Interviewer: A phenylalanine lies on a strand of our target, a Bacillus YopX family protein, sharing the site with two tyrosines and several lysines and arginines. Facing it is a 66-residue minibinder.

The target sequence is: MNTAYRVWDGEQMHYWHDEGISLTIKNDGSWFLWHEFGGGCVVSNDDKDAALMWGAGEKDKDGWEIYERDVAKFSFYDEGENIRFMHIVFEGSGFKMKEIYRNYWLEKNNGVLRIKRGIQTDHKGTLQELYKSNEFYSMEVIGDVYRNPELLKVGE

The starting binder is: NKLVEKIKKAKSELELEILAIMLLQELEKEAEDEGDDDSEFEIIAVKKEDYWEVYVFNSKGEQIPN

Folding the sequences together gives this model.
């Protein structure tokens, strides 16, 4: 059973495996992040800048756990490298992927990048369904919306 | 074009890729608005020491002015 989580406190990201912290979740859905042995409360759901995020139970190409609100670059098997940028969200039925930008084909050769419209494919299922399908070549977490808000605003 | 200028100054390949996708979308929308639903474009970016050279081509292989 995977109980991975992370908490954004408005300034720093805290992970379930960080030393000396604990997460408490009450029956009403309120939550508190604590430092053990006198560290006190780090942050709670009452803080408007705070966010609790669950791990998706899948890992990227470098072995990093994938979380809610991660921004990911997926490379799909195609004629060349078909790439999509997706925001990982938790919605009712599981962890979903929301496309941030359209897919594109990329070729890299000696300092030259060639970029054109990719073949559109429909990937409306969960992250777990995509992982089981074995349709993608690689997946890389490139940031998240709290530490890397610029990833959602490039070109504005 | 504002996006072309941003691509020339991109600080990383990731930023360049995202900006290039946005430029492709803009070009395809402009062509669609003119009744050309089959337009496809290609962006070629060449890394230089401090910037990127950017070239945009239509599906006929003709370079589009920036």
């Amino acid at each position: 059973m995977n109980t991975a989580y992370r908490v954004w406190d408005g300034e720093q990201m805290h992970y379930w495996h960080d030393e000396g912290i604990s997460l408490t979740i009450k029956n009403d859905g309120s939550w508190f992040l604590w430092h053990e042995f006198g560290g006190g409360c780090v942050v709670s759901n009452d803080d408007k800048d705070a966010a609790l995020m669950w791990g998706a139970g899948e890992k990227d190409k470098d072995g990093w756990e994938i979380y809610e609100r991660d921004v990911a670059k997926f490379s799909f098997y195609d004629e060349g490298e078909n790439i999509r940028f997706m925001h990982i969200v938790f919605e009712g039925s599981g962890f979903k992927m929301k496309e941030i930008y359209r897919n594109y084909w990329l070729e890299k050769n000696n300092g030259v990048l060639r970029i054109k419209r990719g073949i559109q494919t429909d990937h409306k299922g969960t992250l777990q369904e995509l992982y089981k399908s074995n349709e993608f070549y690689s997946m890389e977490v490139i940031g998240d919306v709290y530490r890397n808000p610029e990833l959602l605003k490039v070109g504005e | 074009n504002k996006l072309v200028e941003k691509i020339k100054k991109a600080k990383s390949e990731l930023e360049l890729e995202i900006l290039a996708i946005m430029l492709l979308q803009e070009l395809e929308k402009e062509a669609e608005d003119e009744g050309d639903d089959d337009s496809e474009f290609e962006i070629i970016a060449v890394k230089k020491e401090d910037y990127w050279e950017v070239y945009v081509f239509n599906s006929k292989g003709e370079q589009i002015p920036n």

How do they meet?

Designer: Every structure and outcome here comes from computer prediction, with nothing measured in a lab. The binder's second helix lies across that phenylalanine, target F85, and the tyrosines Y101 and Y104. Its first strand pairs with the target backbone at G111, L113 and I115. As we go, residues numbered up to 66 are the binder's, and higher ones are the target's.

Interviewer: We compare each mutant with the best design so far, the template. What does Q25T do in the second helix?

Designer: The modelled interface improves, and this mutant becomes the template. The glutamine rests against target R102, whereas threonine forms a hydrogen bond with R117. Binder L24 and E28 also gain contacts with R117, the latter a salt bridge, so the shorter side chain may let this end of the helix engage that arginine.

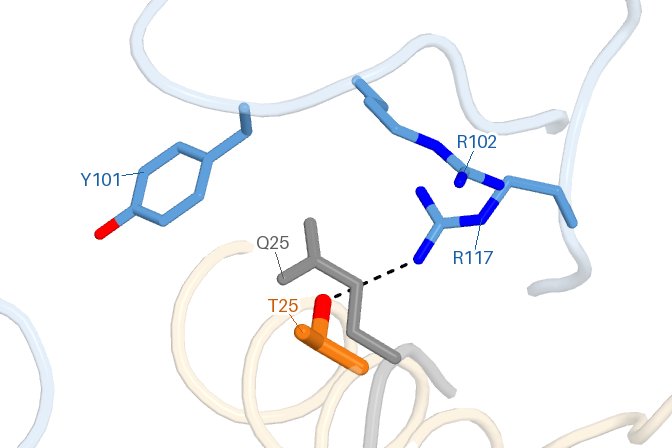
Q25T near target Y101, R102 and R117, with the old side chain gray, the new one orange and target residues blue. Here and below, any dashes link polar atoms that lie close in one sampled model; some don't hold up in repeat predictions, and the text doesn't count them.

Interviewer: What about E13L, E17N and M22L, along the same helix?

Designer: That mutant ranks far lower, so the template stays. E13 gives up its salt bridge to target K108, and E17 loses both a salt bridge to K73 and a hydrogen bond to Y104. Their replacements touch W105 and F85 instead, while position 22 still meets V154. Removing two acids from beside lysines is a plausible cause, though no edit is isolated.

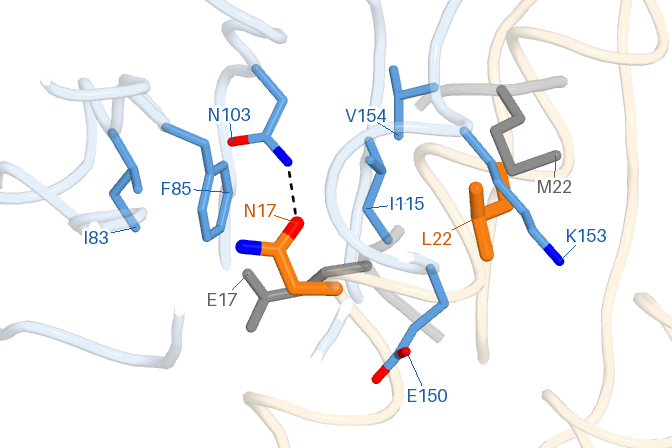
E17N and M22L, with target residues including I83, F85 and V154.

Interviewer: And E13Y with L24V and E28L?

Designer: It is a much poorer predicted binder. Tyrosine only grazes target K108, and leucine at 28 lies against R117 without a charge to offer, so both salt bridges go. Valine at 24 meets I115 in place of K116 and R117, and binder T25 loses its hydrogen bond. Again, I suspect the missing acids.

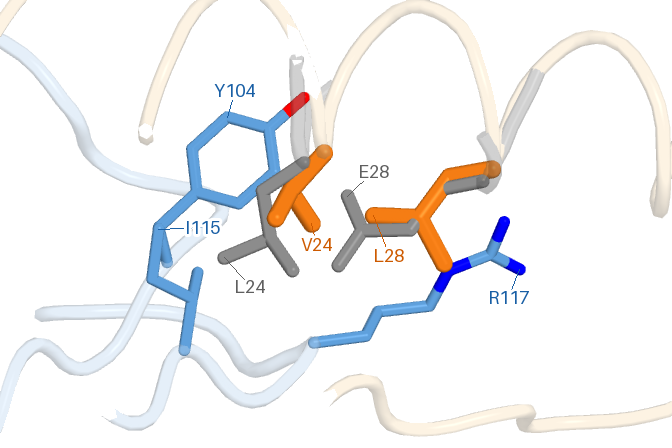
L24V and E28L by target Y104, I115 and R117, with the old binder laid onto the new pose.

Interviewer: Suppose I18T in the helix comes with I43A and A45L in the first strand.

Designer: The combination ranks higher, and all three edits enter the template. Both strand positions keep their backbone hydrogen bonds, and L45 adds side-chain packing against target L113. Threonine at 18 touches F85 but no longer Y101. The binder shifts, with E17 gaining a salt bridge to K108 while losing its bond to Y104, and L14 moving from F85 to E140. The extra nonpolar contact may help, but I cannot assign credit to one edit.

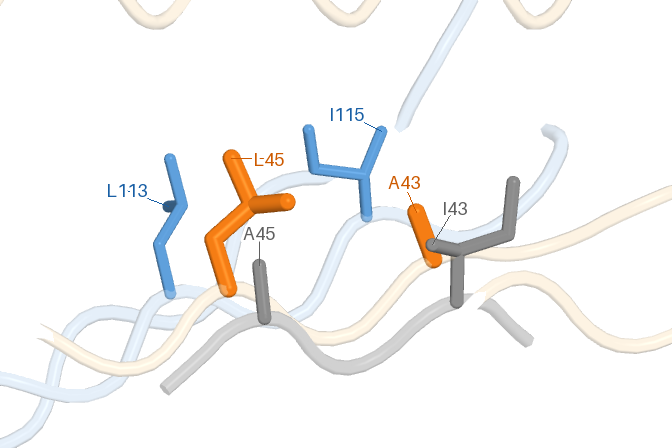
A45L and I43A opposite target L113 and I115.

Interviewer: From there, how do the helix edits E17A, I21N and E26L fare?

Designer: The modelled interface deteriorates sharply. Alanine cannot keep E17's salt bridges to target K73 and K108. I21 nestles among I83, F85, Y101 and Y104, while asparagine keeps only the tyrosines, adding a hydrogen bond to the Y104 backbone. Position 26 has little contact to lose. The binder shifts, and both the lost charge and a polar group in a nonpolar patch could contribute.

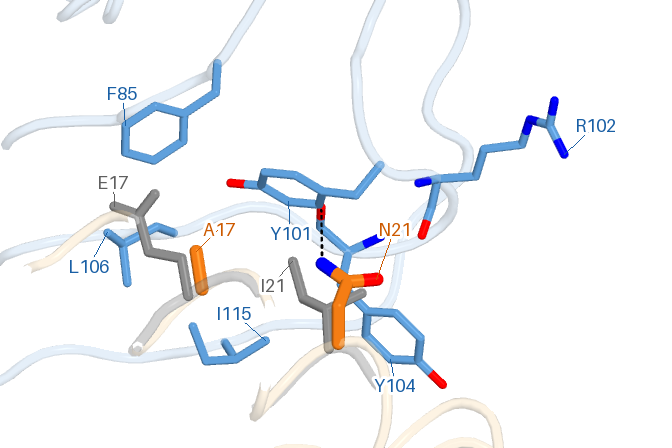
I21N and E17A near target F85, Y101 and Y104, with the old binder superimposed on the new pose.

Interviewer: What happens with M22E in the helix, plus F41R and A43F in the strand?

Designer: Together they are expected to hurt a great deal. M22 leans on target Y101, whereas glutamate touches V154. Arginine at 41 makes only glancing contacts, close to the similarly charged K116 and R117, and F43 keeps the backbone bond to I115. The binder moves and E17 loses its bridge to K108, but which edit drives that is unclear.

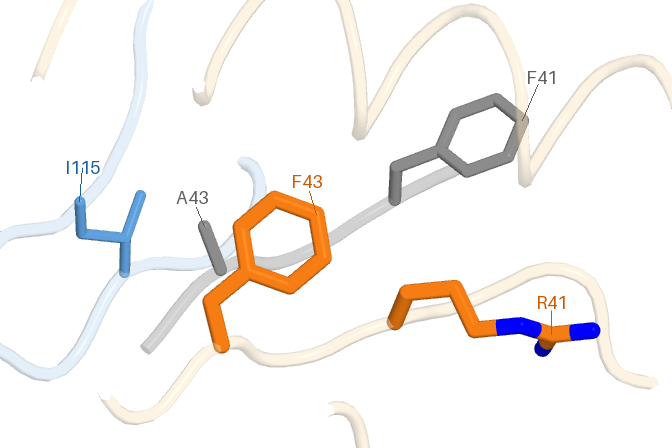
A43F and F41R beside target I115.

Interviewer: And A43S alone?

Designer: It ranks about the same, so the template keeps alanine. Serine makes the same backbone hydrogen bond to target I115. Strand pairing uses main-chain atoms, which probably explains why either small residue serves.

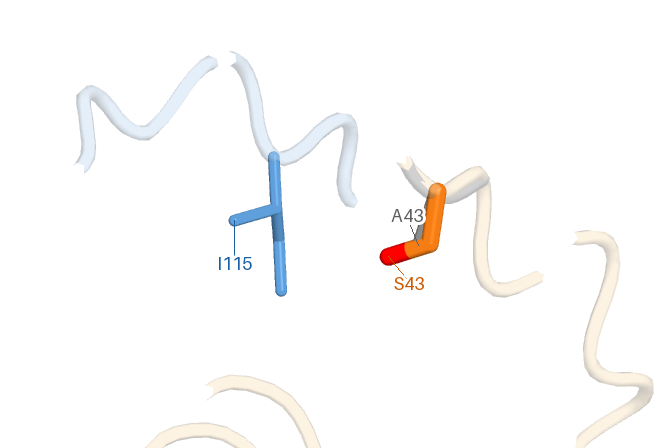
A43S beside target I115.

Interviewer: What does W52E do, over in the second strand?

Designer: It is computed to be highly unfavorable. Tryptophan only brushes target G111, and glutamate has no lasting contact, so the interface contacts do not explain it. The large ring may support the binder's own fold, but that is an inference.

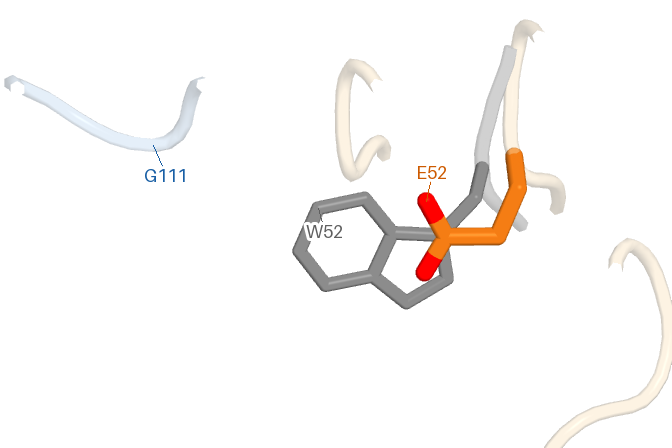
W52E near target G111.

Interviewer: How about E40N in the loop, with F41L and K47M in the first strand?

Designer: The ranking is essentially unchanged, and the template stays. Asparagine replaces E40's salt bridge to target R117 with a hydrogen bond, which may compensate. Position 41 remains on the fringe, and methionine at 47 preserves both the backbone bond and the packing with G111.

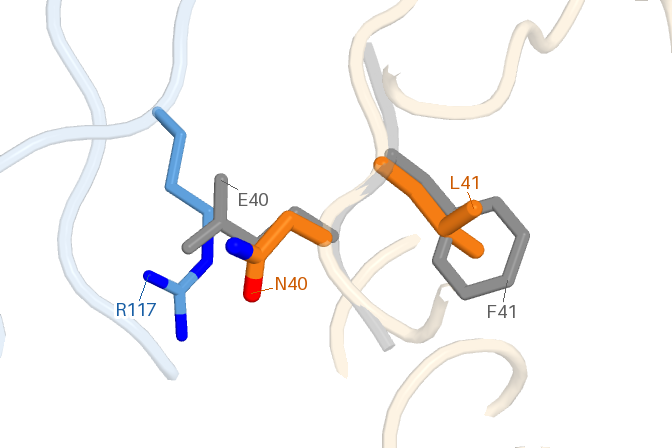
E40N and F41L near target R117.

Interviewer: Back in the helix, what about I21M?

Designer: This mutant ranks far lower. Methionine still reaches target F85, Y101 and Y104, but loses I83. A turn away, binder T25 loses its contact with Y101 and its hydrogen bond to the R102 backbone, both present in the current template. Being nonpolar is apparently insufficient here: isoleucine's branched shape may fit in a way that a flexible, unbranched chain cannot.

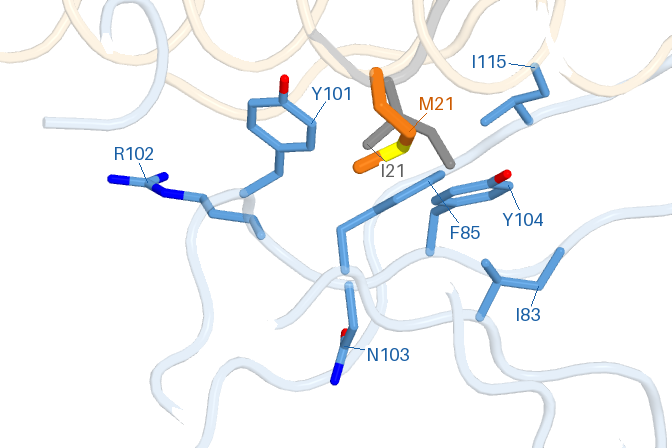
I21M among target I83, F85, Y101 and Y104.

Interviewer: Take L16F and K29E in the helix, with E42V in the strand.

Designer: The result is a far poorer predicted binder. The direct contacts say little about why: position 16 still meets target L113, 42 still meets K116, and 29 hardly reaches the target. Elsewhere, binder E40 loses its salt bridge to R117, and E13 and E28 lose packing against K108 and R102, respectively. No single edit can be blamed.

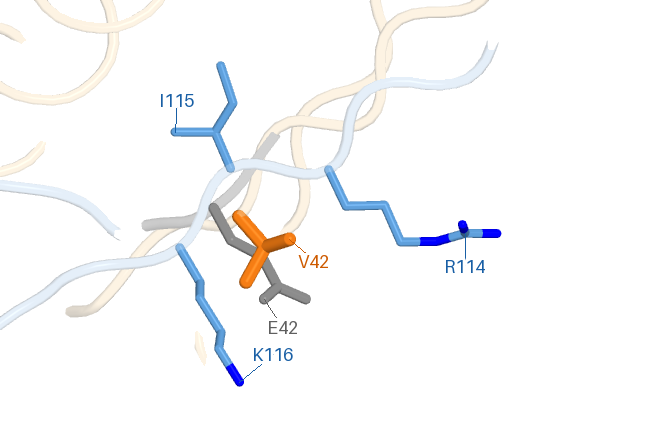
E42V alongside target R114, I115 and K116.

Interviewer: What does T18M do to the helix's contacts?

Designer: The modelled interface deteriorates badly, even though this residue touches more of the target. Threonine meets just F85, while methionine adds Y101, I142 and L151. Meanwhile, binder L14 loses E140 and binder E40 loses its bridge to R117. The longer chain may disturb how the binder sits, so added contacts need not mean a better fit.

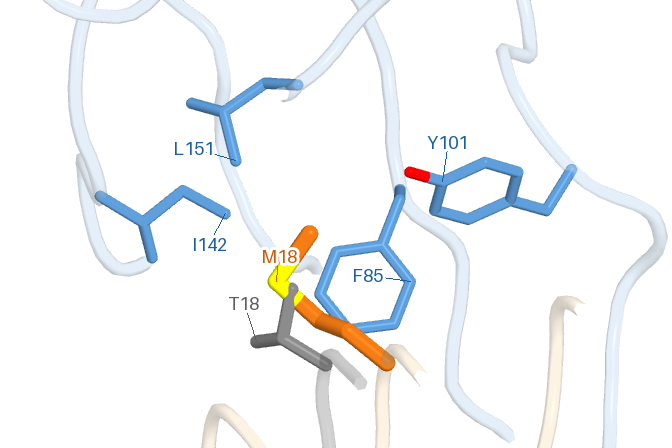
T18M with target F85, Y101, I142 and L151.

Interviewer: And T25L, E26M and E28I, further along?

Designer: That set is computed to be strongly unfavorable. Leucine packs against target Y101, Y104 and I115, but lacks the hydroxyl for T25's bond to the R102 backbone. Isoleucine touches R117, yet forfeits E28's salt bridges to R102 and R117 and its hydrogen bond to Y104. M26 meets G155, and the binder shifts. This arginine-rich end of the site seems to need polar partners.

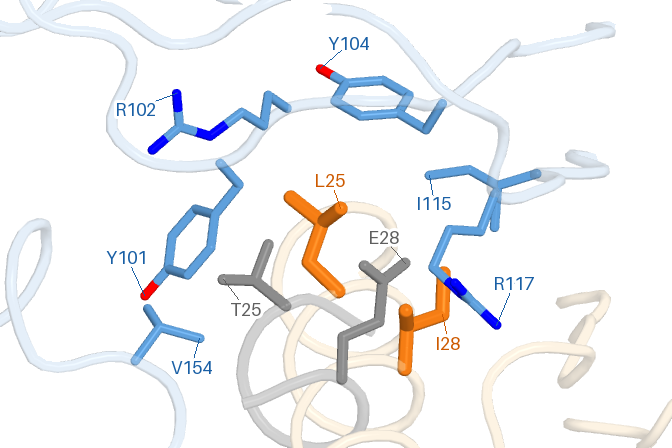
T25L and E28I near target Y101, R102, Y104 and R117.

Interviewer: What about L24F by itself?

Designer: It is expected to hurt considerably. Leucine sits against target Y104 and I115, and phenylalanine keeps both while adding K116. Back along the helix, however, T18 loses F85 and I21 loses I83. I infer that the bulky ring nudges the helix out of its close fit there.

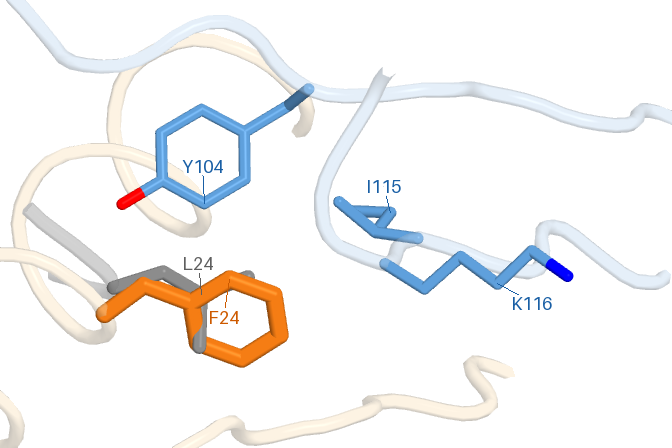
L24F against target Y104, I115 and K116.

Interviewer: How does K2Q in the first helix fare with E42D and A43F in the strand?

Designer: The mutant ranks much lower. Position 2 has no regular target contact either way. Aspartate adds a salt bridge to target R114 and phenylalanine adds packing against I115, but binder L14, E17 and T18 lose E140, L106 and F85, respectively. Both mutants containing A43F fall far behind, which suggests bulk there is unwelcome, although neither isolates it.

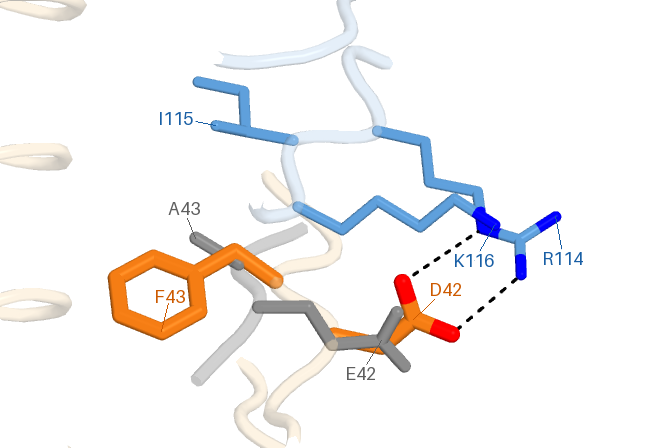
A43F and E42D opposite target R114, I115 and K116.

Interviewer: What does L45V do on that strand?

Designer: The modelled interface holds about level, and leucine stays in the template. Valine keeps both the backbone bond and the side-chain contact with target L113, so a smaller branched residue appears sufficient.

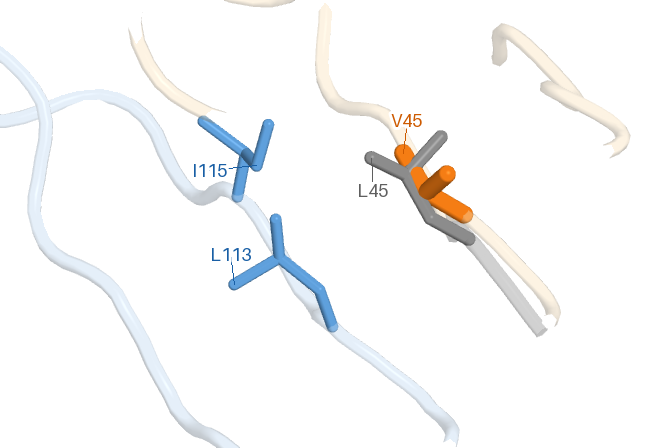
L45V near target L113 and I115.

Interviewer: And L16V and E26H in the helix, with F41L?

Designer: They are computed to be roughly neutral and are not carried forward. Valine draws back from target L113, histidine settles against G155, and position 41 still only skims Y104 and R117. These positions appear peripheral, though small effects could cancel.

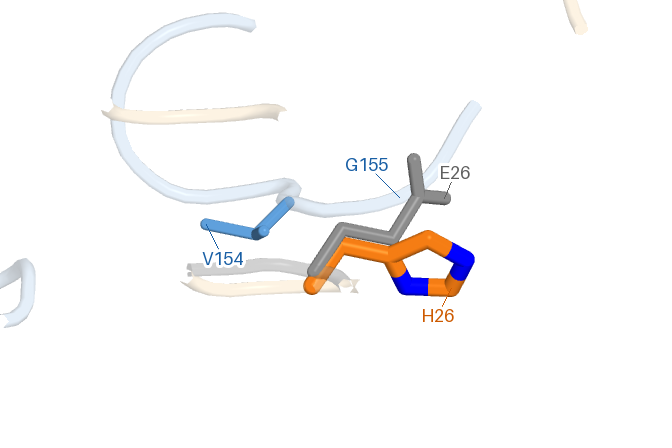
E26H beside target V154 and G155.

Interviewer: Which design ranks highest overall?

Designer: The one carrying Q25T, I18T, I43A and A45L. It is a far better predicted binder than the start, with a confidently modelled interface.

Its sequence is: NKLVEKIKKAKSELELETLAIMLLTELEKEAEDEGDDDSEFEAILVKKEDYWEVYVFNSKGEQIPN

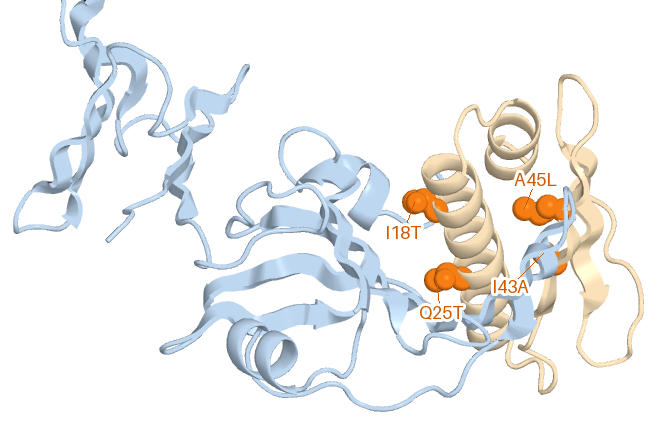
The whole final complex, with the target pale blue, the binder pale orange and side chains that differ from the start as orange spheres.

Interviewer: So what does this target want from a binder?

Designer: The predictions favor a helix with a closely fitted center: isoleucine at 21 against target I83, F85, Y101 and Y104, leucine at 24 against Y104 and I115, and a compact threonine at 18. Threonine at 25 supplies a hydrogen bond. On either side they favor acids, E13 and E17 for the target's lysines and E28 for its arginines, though that evidence comes from combined edits.

Beside the helix, they favor a strand pairing through positions 43, 45 and 47 with target I115, L113 and G111, carrying alanine or serine at 43 and leucine or valine at 45. They argue against methionine at 18 or 21, phenylalanine at 24 and possibly 43, stripping away those helix acids, and putting glutamate in place of W52, however little that tryptophan touches the target.